The target was PTS glucose transporter subunit IIB from Mycoplasmopsis pullorum, possibly a single domain of it: MLLKDKIKMIFLTIITFGLIWIKWTKMKNSNLENSFYVANKLPFKMEQFYAIIPKESILSISNTHIRTNITVADASKVAIEELQKLKNVTGVVVMSNKISLVLNEYAPVLAQELLKQKGENNV

The starting antibody Fv, numbered sequentially along its heavy (H:) and light (L:) chains, was: VH: QVQLQESGPELVKPGASVKISCKASGYTFTNYYMSWVKQSNGKSLEWIGIIDLYFGDTNYNQKFKGKATLTVDQASSTAYMQLNSLTSEDSAVYYCVREFLSSKEPSYWGQGTTLTVSS VL: DIVLTQSPSSIYASLGERVTLTCKASQDIKSNVNWFQQKPGKSPKTLIYRTSNLADGVPSRFSGGGSGQDYSLTISSLEFEDIGIYYCLQYKKEPLTFGGGTRLEIK

Folding the sequences together gives this model.
């Protein structure tokens, strides 16, 4: 086996692994970037949301992986039909004064944002 | 496919209690609410109440407070309704209904559980 | 409680006829209306949710409409399999309430 052939084989092996590594790194970064986009950005502006559920009417906030739950003083004063029009809201359920928004991956993000602004109004 | 499988028919005596089960499949159980509906005389429909299948909190039609108790077992994807102090007026078909999500998804109904209260 | 009044209580119609059922609410329910079909011996089946959206597998001859207090279900061309009782439901305000039903029969 000639030295030239041995070097050529090593070089092709290195290039092949490098291309696979680049592809996996791009896939990993793409998935991570999509996670950050989902985790850090709502598909609607908070001003739109507060026009429907005023900040001062919110008593408590909780979430699951797919639902954001907002307890208000009087749910009959909330235009539920306008919540349904918000981007990526796929369902709205009202039980007494608890309003559940189905937002899937955005549900924790909305809950965090609501809790953050409630804390900013404290003190 | 969304499926709600209720427990079988019940024949009970007045004053007894019964617990009707509703086993869900084909979707993520705790993402939803569950309602219960009574059908009397093969026609009249009445909403009994609703349960959040994740948090377990409930709300009842005032007519059924004290009569019905809604519970959930998340591990088995099963919702329950207990009916207490049974009378002949409780003889009906009872349905579990996956909650009324109002924007994109229809309701799904169980097959019904026939309850007969016989003196 | 919000009362839903369905009319007529019974319809006796011929195959191929256009049939319209109505559901009137005692107050504005903001299109929070579902429609169900109950065939003899079966559980109710969702036909229409949120006034006008057909549930999966429902034939296109069914349609829904209305607003405010007045809602309707239309069957554009009646078929034999459409026999049954039709209910409207409001979910604007608890307690959730059903209409009394409209029985649909073939002449």
């Amino acid at each position: 086996m000639l030295l030239k052939d041995k070097i050529k084989m090593i070089f092709l092996t290195i290039i092949t692994f490098g291309l696979i590594w680049i592809k996996w790194t791009k896939m990993k970064n793409s998935n991570l970037e999509n996670s950050f986009y989902v985790a850090n950005k709502l598909p609607f502006k908070m001003e739109q949301f507060y026009a429907i559920i005023p900040k001062e009417s919110i008593l408590s906030i909780s979430n699951t992986h797919i639902r954001t739950n907002i307890t208000v003083a009087d749910a009959s004063k909330v235009a539920i039909e306008e919540l349904q029009k918000l981007k990526n809201v796929t369902g709205v359920v009202v039980m007494s004064n608890k309003i559940s928004l189905v937002l899937n991956e955005y549900a924790p993000v909305l809950a965090q944002e609501l809790l953050k602004q409630k804390g900013e109004n404290n003190v | 496919q969304v499926q709600l499988q209720e427990s079988g028919p019940e024949l009970v005596k007045p004053g007894a209690s019964v617990k009707i089960s509703c086993k869900a499949s084909g979707y993520t159980f705790t993402n939803y609410y569950m309602s219960w509906v009574k059908q009397s005389n093969g026609k009249s429909l009445e909403w009994i109440g609703i349960i959040d299948l994740y948090f377990g909190d409930t709300n009842y039609n005032q007519k059924f407070k004290g009569k019905a108790t809604l519970t959930v077992d998340q591990a088995s994807s099963t919702a329950y309704m207990q009916l207490n102090s049974l009378t002949s007026e409780d003889s009906a078909v009872y349905y579990c209904v996956r909650e009324f999500l109002s924007s994109k998804e229809p309701s799904y109904w169980g097959q019904g559980t026939t309850l007969t209260v016989s003196s | 409680d919000i009362v839903l009044t369905q009319s007529p209580s019974s319809i006796y119609a011929s195959l191929g006829e256009r049939v319209t059922l109505t559901c009137k609410a005692s107050q504005d329910i903001k299109s929070n209306v579902n429609w169900f079909q109950q065939k003899p011996g079966k559980s109710p089946k969702t036909l229409i949710y949120r006034t006008s959206n057909l549930a999966d597998g429902v034939p296109s001859r069914f349609s829904g409409g209305g607003s405010g207090q007045d809602y309707s279900l239309t069957i554009s061309s009646l078929e034999f399999e459409d026999i049954g009782i039709y209910y409207c439901l409001q979910y604007k305000k608890e307690p959730l309430t059903f209409g009394g039903g409209t029985r649909l029969e073939i002449k």

All structures and effects on binding came from computed models of the complex, and none was measured.

In round 1, the variant carrying H:p.Tyr33Arg, H:p.Asp52Gln and L:p.Asn32Gly was predicted to be strongly affinity-reducing. H:Tyr33 had rested against target Val93, Met95 and Lys98 and hydrogen-bonded to Ser100, while H:Asp52 had formed salt bridges with Arg67 and Lys98. L:Asn32 had lacked a stable partner. The variant could not be placed reliably, plausibly because it added positive charge and removed negative charge beside basic target residues.

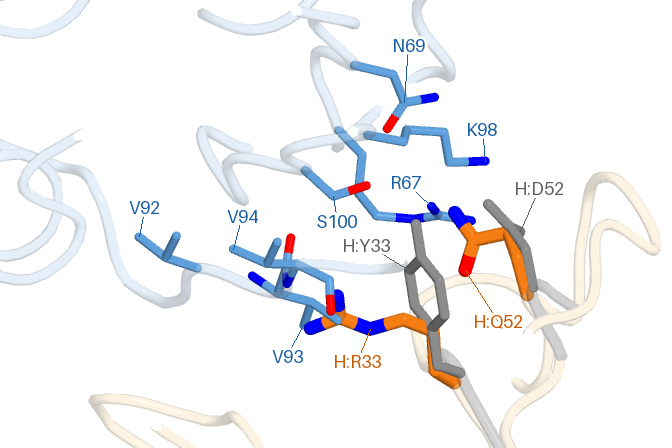
H:p.Tyr33Arg and H:p.Asp52Gln are overlaid on the earlier pose near target Arg67 and Lys98, with old side chains gray, new ones orange and target residues blue. Dashes in these pictures mark polar contacts in a single prediction; some don't hold up in repeat predictions, and the text doesn't count them.

With H:p.Phe100Tyr and H:p.Lys104Ile in round 2, predicted binding dropped sharply. In CDR-H3, H:Phe100 had only grazed target Val93, and H:Lys104 had made no lasting contact. These sparse contacts did not explain why the variant lacked a convincing binding mode.

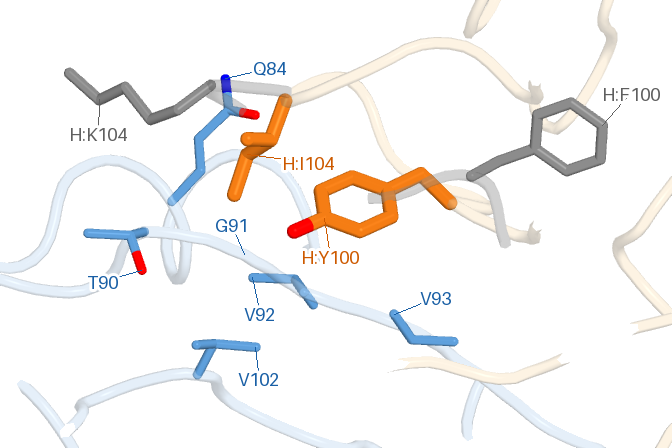
H:p.Phe100Tyr and H:p.Lys104Ile are shown near target Thr90, Val93 and Val102.

Round 3 combined H:p.Tyr33His with H:p.Thr58Ile and was predicted to fall far short of the starting design. No dependable complex emerged. H:Thr58 had merely brushed target Met95, so the likelier cause was the smaller, more polar histidine, which may have covered Val93 and Met95 less well than tyrosine.

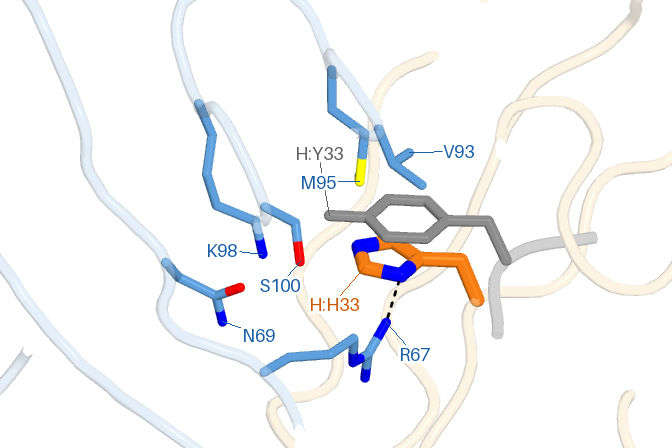
H:p.Tyr33His is shown among target Arg67, Val93, Met95 and Ser100.

In round 4, H:p.Phe55Leu with L:p.Lys92Tyr was modelled as a strongly affinity-reducing change. H:Phe55 in CDR-H2 had lain against target Thr64, whereas L:Lys92 had scarcely reached Val78. The variant's placement was uncertain. Losing the flat ring over Thr64 may have mattered, but neither substitution was tested alone.

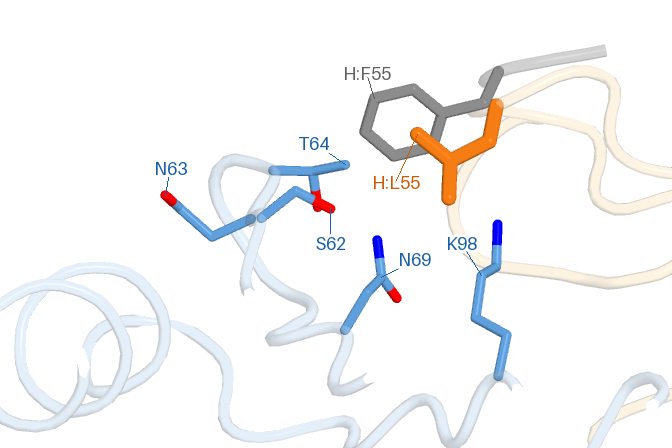
H:p.Phe55Leu is overlaid on the earlier pose beside target Ser62, Asn63 and Thr64.

Given L:p.Lys93Arg alone in round 5, predicted binding rose, and the variant became the best design so far. Arginine kept the positive charge at this CDR-L3 position and offered more hydrogen-bond donors. Neither side chain touched the target consistently at this stage, however, so the contacts did not explain the gain.

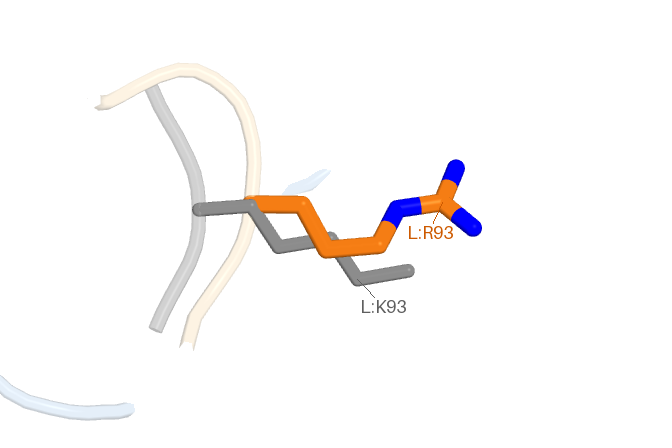
L:p.Lys93Arg is shown with no target residue close enough to draw.

Round 6 added H:p.Tyr33Phe and H:p.Leu101Phe, which outperformed the best design so far in the predictions and were carried forward. H:Phe33 gave up the hydrogen bond to target Ser100 and the contact with Lys98, but still lay against Arg67, Val93, Met95 and Ser100. This suggested that the ring mattered more than its hydroxyl. H:Phe101 settled onto Val93, which leucine had only skimmed. Nearby, H:Ser102 traded contact with target Gln84 for a hydrogen bond to the Thr90 backbone.

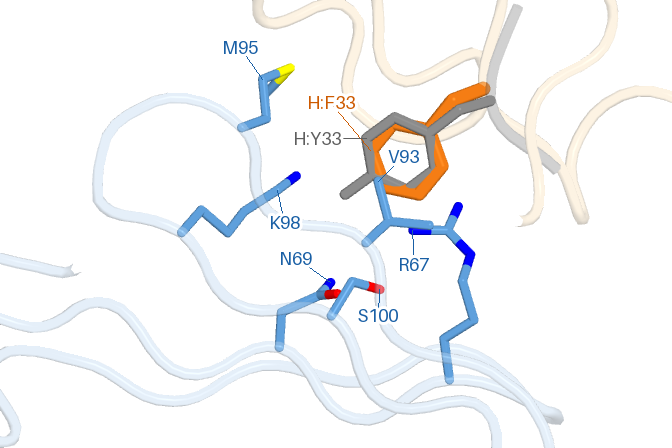
H:p.Tyr33Phe is shown with target Arg67, Val93, Met95 and Ser100.

In round 7, H:p.Phe101Val with L:p.Lys30Phe was computed to be affinity-enhancing, and both were kept. The branched H:Val101 nestled against target Val92 as well as Val93, while L:Phe30 leaned on Glu81 as lysine had. Target Arg67 switched its salt bridge from H:Asp52 to H:Glu99, and the hydrogen bonds from H:Thr30 to Arg67 and H:Ser102 to Thr90 disappeared. The gain could not be assigned to either substitution.

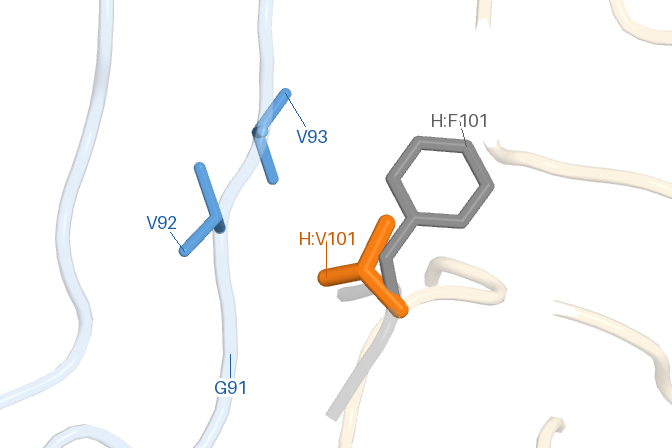
H:p.Phe101Val is shown beside target Gly91, Val92 and Val93.

With H:p.Asp52Thr and H:p.Asp57Glu in round 8, modelled binding fell steeply. Both CDR-H2 aspartates had formed salt bridges with target Lys98. Threonine removed a charge and glutamate lengthened the reach of the other, which may have spoiled that arrangement, although the model was too uncertain to show new contacts.

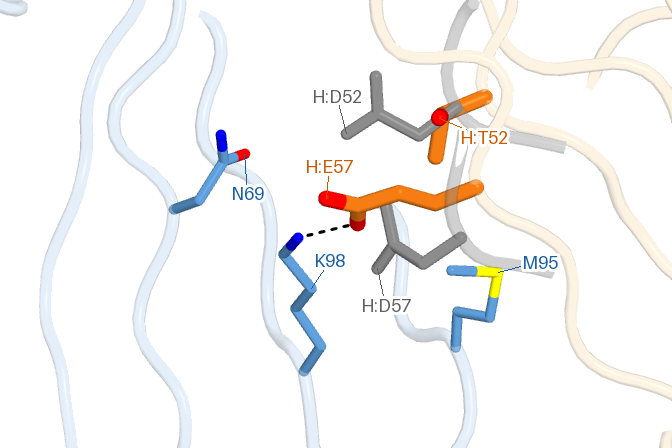
H:p.Asp52Thr and H:p.Asp57Glu are shown near target Asn69, Met95 and Lys98.

Round 9 brought H:p.Asp52Ile, H:p.Asn59His and L:p.Phe30Leu, a set predicted to trail the best design so far by a wide margin. H:Asn59 had touched target Met95 and Ser96, and L:Phe30 had touched Glu81. The variant found no well-defined position. Replacing the charged partner of target Lys98 with hydrophobic H:Ile52 was one plausible cause.

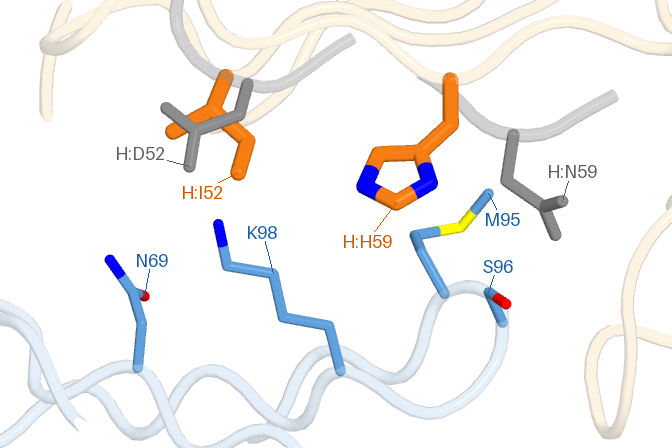
H:p.Asn59His and H:p.Asp52Ile are shown near target Met95, Ser96 and Lys98.

In round 10, the H:p.Phe33Arg, H:p.Glu99Ser and L:p.Arg50Ser variant was predicted to reduce affinity greatly. It removed the ring over target Val93 and Met95, the acid paired with Arg67, and a side chain resting on Gln84. No reliable complex was obtained. As in round 1, H:Arg33 may have been repelled by target Arg67 and Lys98.

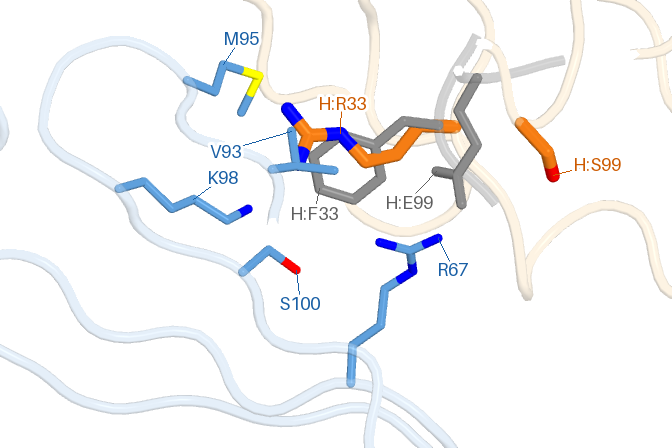
H:p.Phe33Arg and H:p.Glu99Ser are overlaid on the earlier pose near target Arg67, Val93, Met95 and Lys98.

Given H:p.Asp52Ala and H:p.Ser103Tyr in round 11, expected binding dropped heavily, and the variant's position was unresolved. Alanine could not preserve the salt bridge to target Lys98. H:Ser103 had held the backbone of target Thr90 through both its own backbone and its hydroxyl, and a bulky tyrosine was unlikely to reproduce the latter bond. This round alone could not separate these effects.

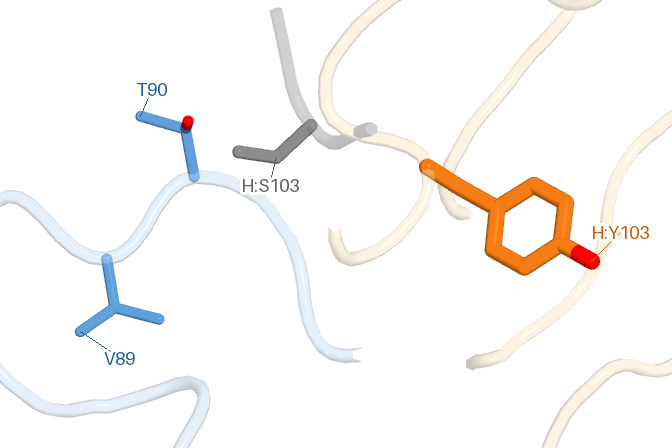
H:p.Ser103Tyr is overlaid on the earlier pose beside target Val89 and Thr90.

Round 12 paired L:p.Asn32Leu with L:p.Glu94Thr and, as modelled, greatly underperformed the best design so far. L:Leu32 exchanged a hydrogen bond to target Gln84 for packing against Ile80 and Glu81, and the shorter L:Thr94 lost the bond to the Ser96 backbone. Target Arg67 returned from H:Glu99 to H:Asp52 and H:Thr30, while H:Asp57 lost its packing with Met95 and H:Val101 with Val92. The new nonpolar contact apparently did not compensate for what was lost.

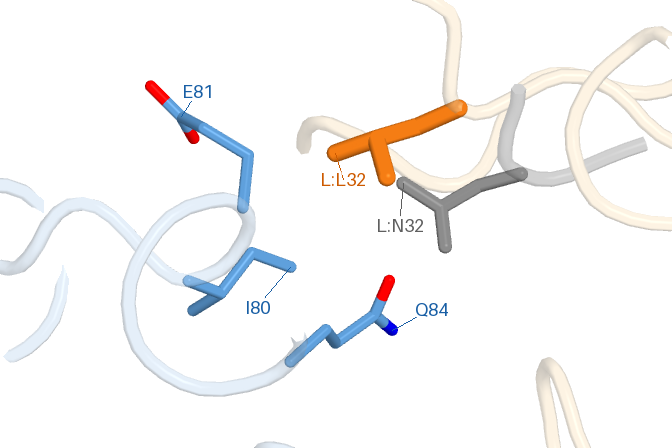
L:p.Asn32Leu is shown with target Ile80, Glu81 and Gln84.

In round 13, H:p.Thr58Asp, H:p.Val101Phe and L:p.Lys92Tyr together were predicted to enhance affinity, and the variant replaced the round 7 design. L:Lys92 had by then formed a salt bridge with target Glu81. Tyrosine hydrogen-bonded to that residue instead and also lay against it and Ile80, a reasonable match for a partly polar, partly hydrophobic patch. H:Phe101 retained packing with Val93 but not Val92, and H:Asp58, like threonine, hardly reached Met95.

Elsewhere, target Arg67 left H:Glu99 for H:Asp52 and H:Thr30, and H:Phe55 gained contact with Ser62. No single substitution could take the credit. Still, the presence of L:Tyr92 here made H:p.Phe55Leu the stronger suspect in round 4, allowing for the different background.

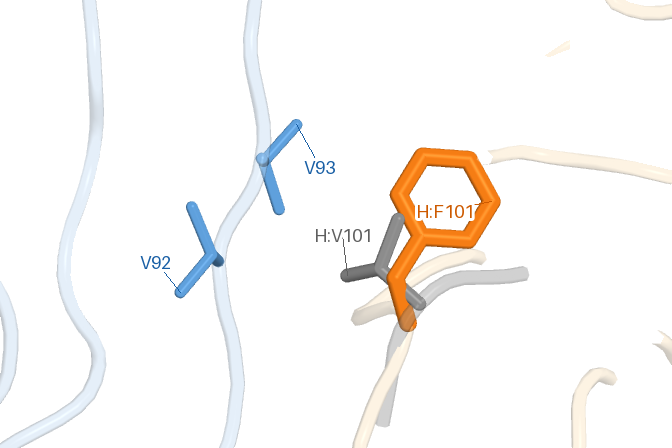
H:p.Val101Phe is shown beside target Val92 and Val93, with the old binder overlaid on the new pose.

With H:p.Tyr32Phe, H:p.Phe101Ile and L:p.Arg93Asn in round 14, computed binding declined sharply. L:Arg93, initially without a partner, had come to hydrogen-bond with the backbone of target Ala75, Ser76 and Val78 and to lie along Ser76 and Ile80. The shorter asparagine kept none of this. H:Ile101 only skimmed target Val92 through Val94, and H:Phe32 remained at the fringe of Arg67. H:Phe100 also lost its packing against Ile66 and Arg67, and H:Ser103 its side-chain bond to Thr90, so the cost probably involved both chains.

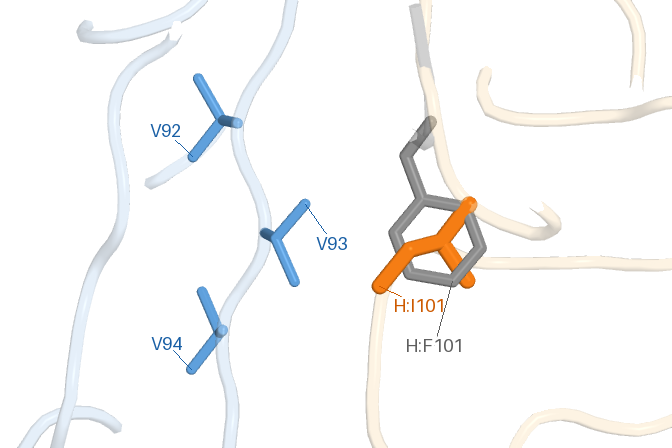
H:p.Phe101Ile is shown next to target Val92, Val93 and Val94.

Round 15 introduced H:p.Phe55Tyr and H:p.Ser103Tyr, which roughly matched the best design so far in predicted binding and were not kept. H:Tyr55 stayed on target Thr64 and swapped contact with Ser62 for a hydrogen bond to the Asn63 backbone. H:Tyr103 preserved the main-chain bond to Thr90 and replaced the side-chain bond with packing, while H:Phe100 slipped off Arg67. This tolerance of H:Tyr103 pointed toward H:p.Asp52Ala as the main problem in round 11.

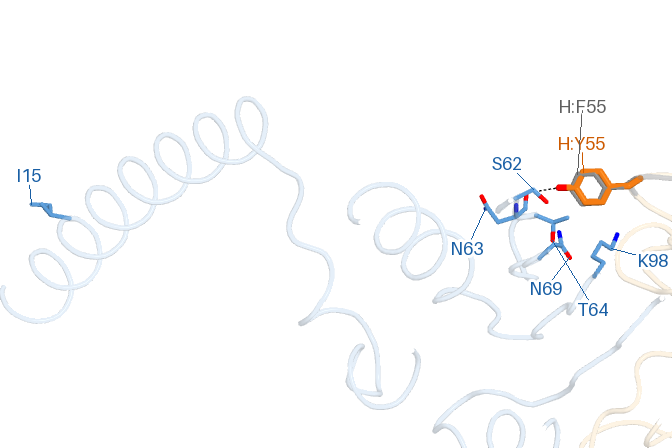
H:p.Phe55Tyr is shown near target Ser62, Asn63 and Thr64.

In round 16, the H:p.Phe100Leu, L:p.Tyr92Thr and L:p.Arg93Lys variant was predicted to be strongly affinity-reducing, and it had no trustworthy placement. H:Phe100 had covered target Ile66, Arg67 and Val102, and L:Tyr92 had engaged Ile80 and Glu81. The smaller replacements probably covered less of these surfaces, and lysine lacked the branched guanidinium group that suited the target backbone around Ser76.

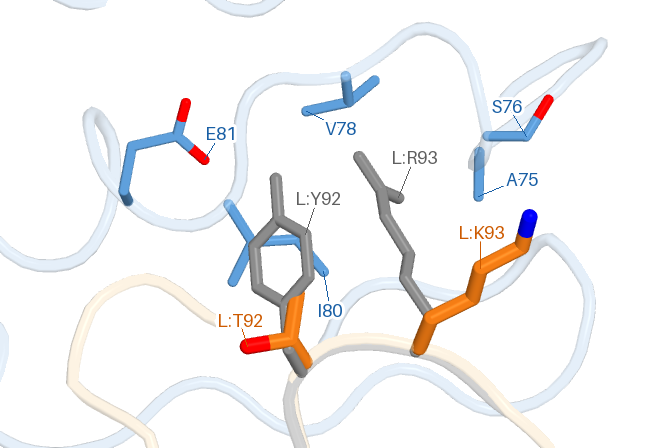
L:p.Arg93Lys and L:p.Tyr92Thr are overlaid on the earlier pose near target Ala75, Ser76, Val78, Ile80 and Glu81.

The best design overall came from round 13 and was predicted to bind far better than the start: VH: QVQLQESGPELVKPGASVKISCKASGYTFTNYFMSWVKQSNGKSLEWIGIIDLYFGDDNYNQKFKGKATLTVDQASSTAYMQLNSLTSEDSAVYYCVREFFSSKEPSYWGQGTTLTVSS VL: DIVLTQSPSSIYASLGERVTLTCKASQDIFSNVNWFQQKPGKSPKTLIYRTSNLADGVPSRFSGGGSGQDYSLTISSLEFEDIGIYYCLQYYREPLTFGGGTRLEIK

It carried H:p.Tyr33Phe, H:p.Thr58Asp, H:p.Leu101Phe, L:p.Lys30Phe, L:p.Lys92Tyr and L:p.Lys93Arg, and its interface was modelled with confidence.

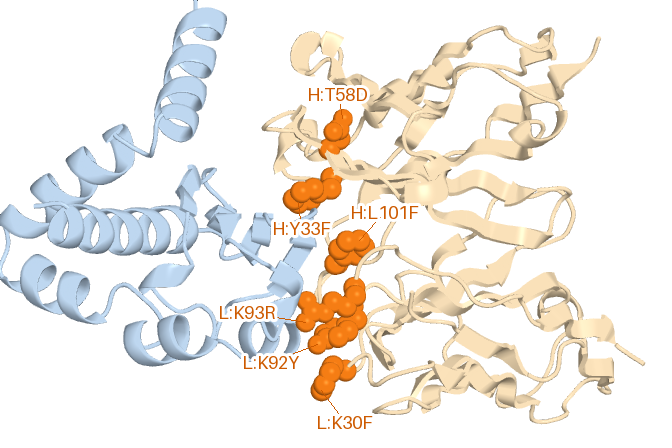
The whole final complex is shown with the target pale blue, the binder pale orange and the side chains that differ from the start as orange spheres.

Overall, the predictions favored a binder that covered the target's hydrophobic strand residues while offering acids to the basic residues beside them. That meant phenylalanine or tyrosine at H:33 over Val93 and Met95, aspartate at H:52 for Arg67 and Lys98, and aspartate at H:57 for Lys98. Around this center they favored an aromatic ring at H:55 against Thr64, phenylalanine at H:100 near Ile66, and a main-chain bond from H:103 to Thr90. H:101 suited a hydrophobic side chain on Val93, with both valine and phenylalanine appearing in improved designs.

On the light chain, the predictions favored arginine at L:93, the only substitution shown to help on its own, along with tyrosine at L:92 against target Ile80 and Glu81. They also favored keeping L:Asn32 and L:Glu94 as hydrogen-bond partners for Gln84 and Ser96. They disfavored designs that replaced H:Asp52 or H:Phe100, put arginine or histidine at H:33, removed the ring at H:55, or shortened L:Arg93, although each of those warnings came from substitutions made in combination.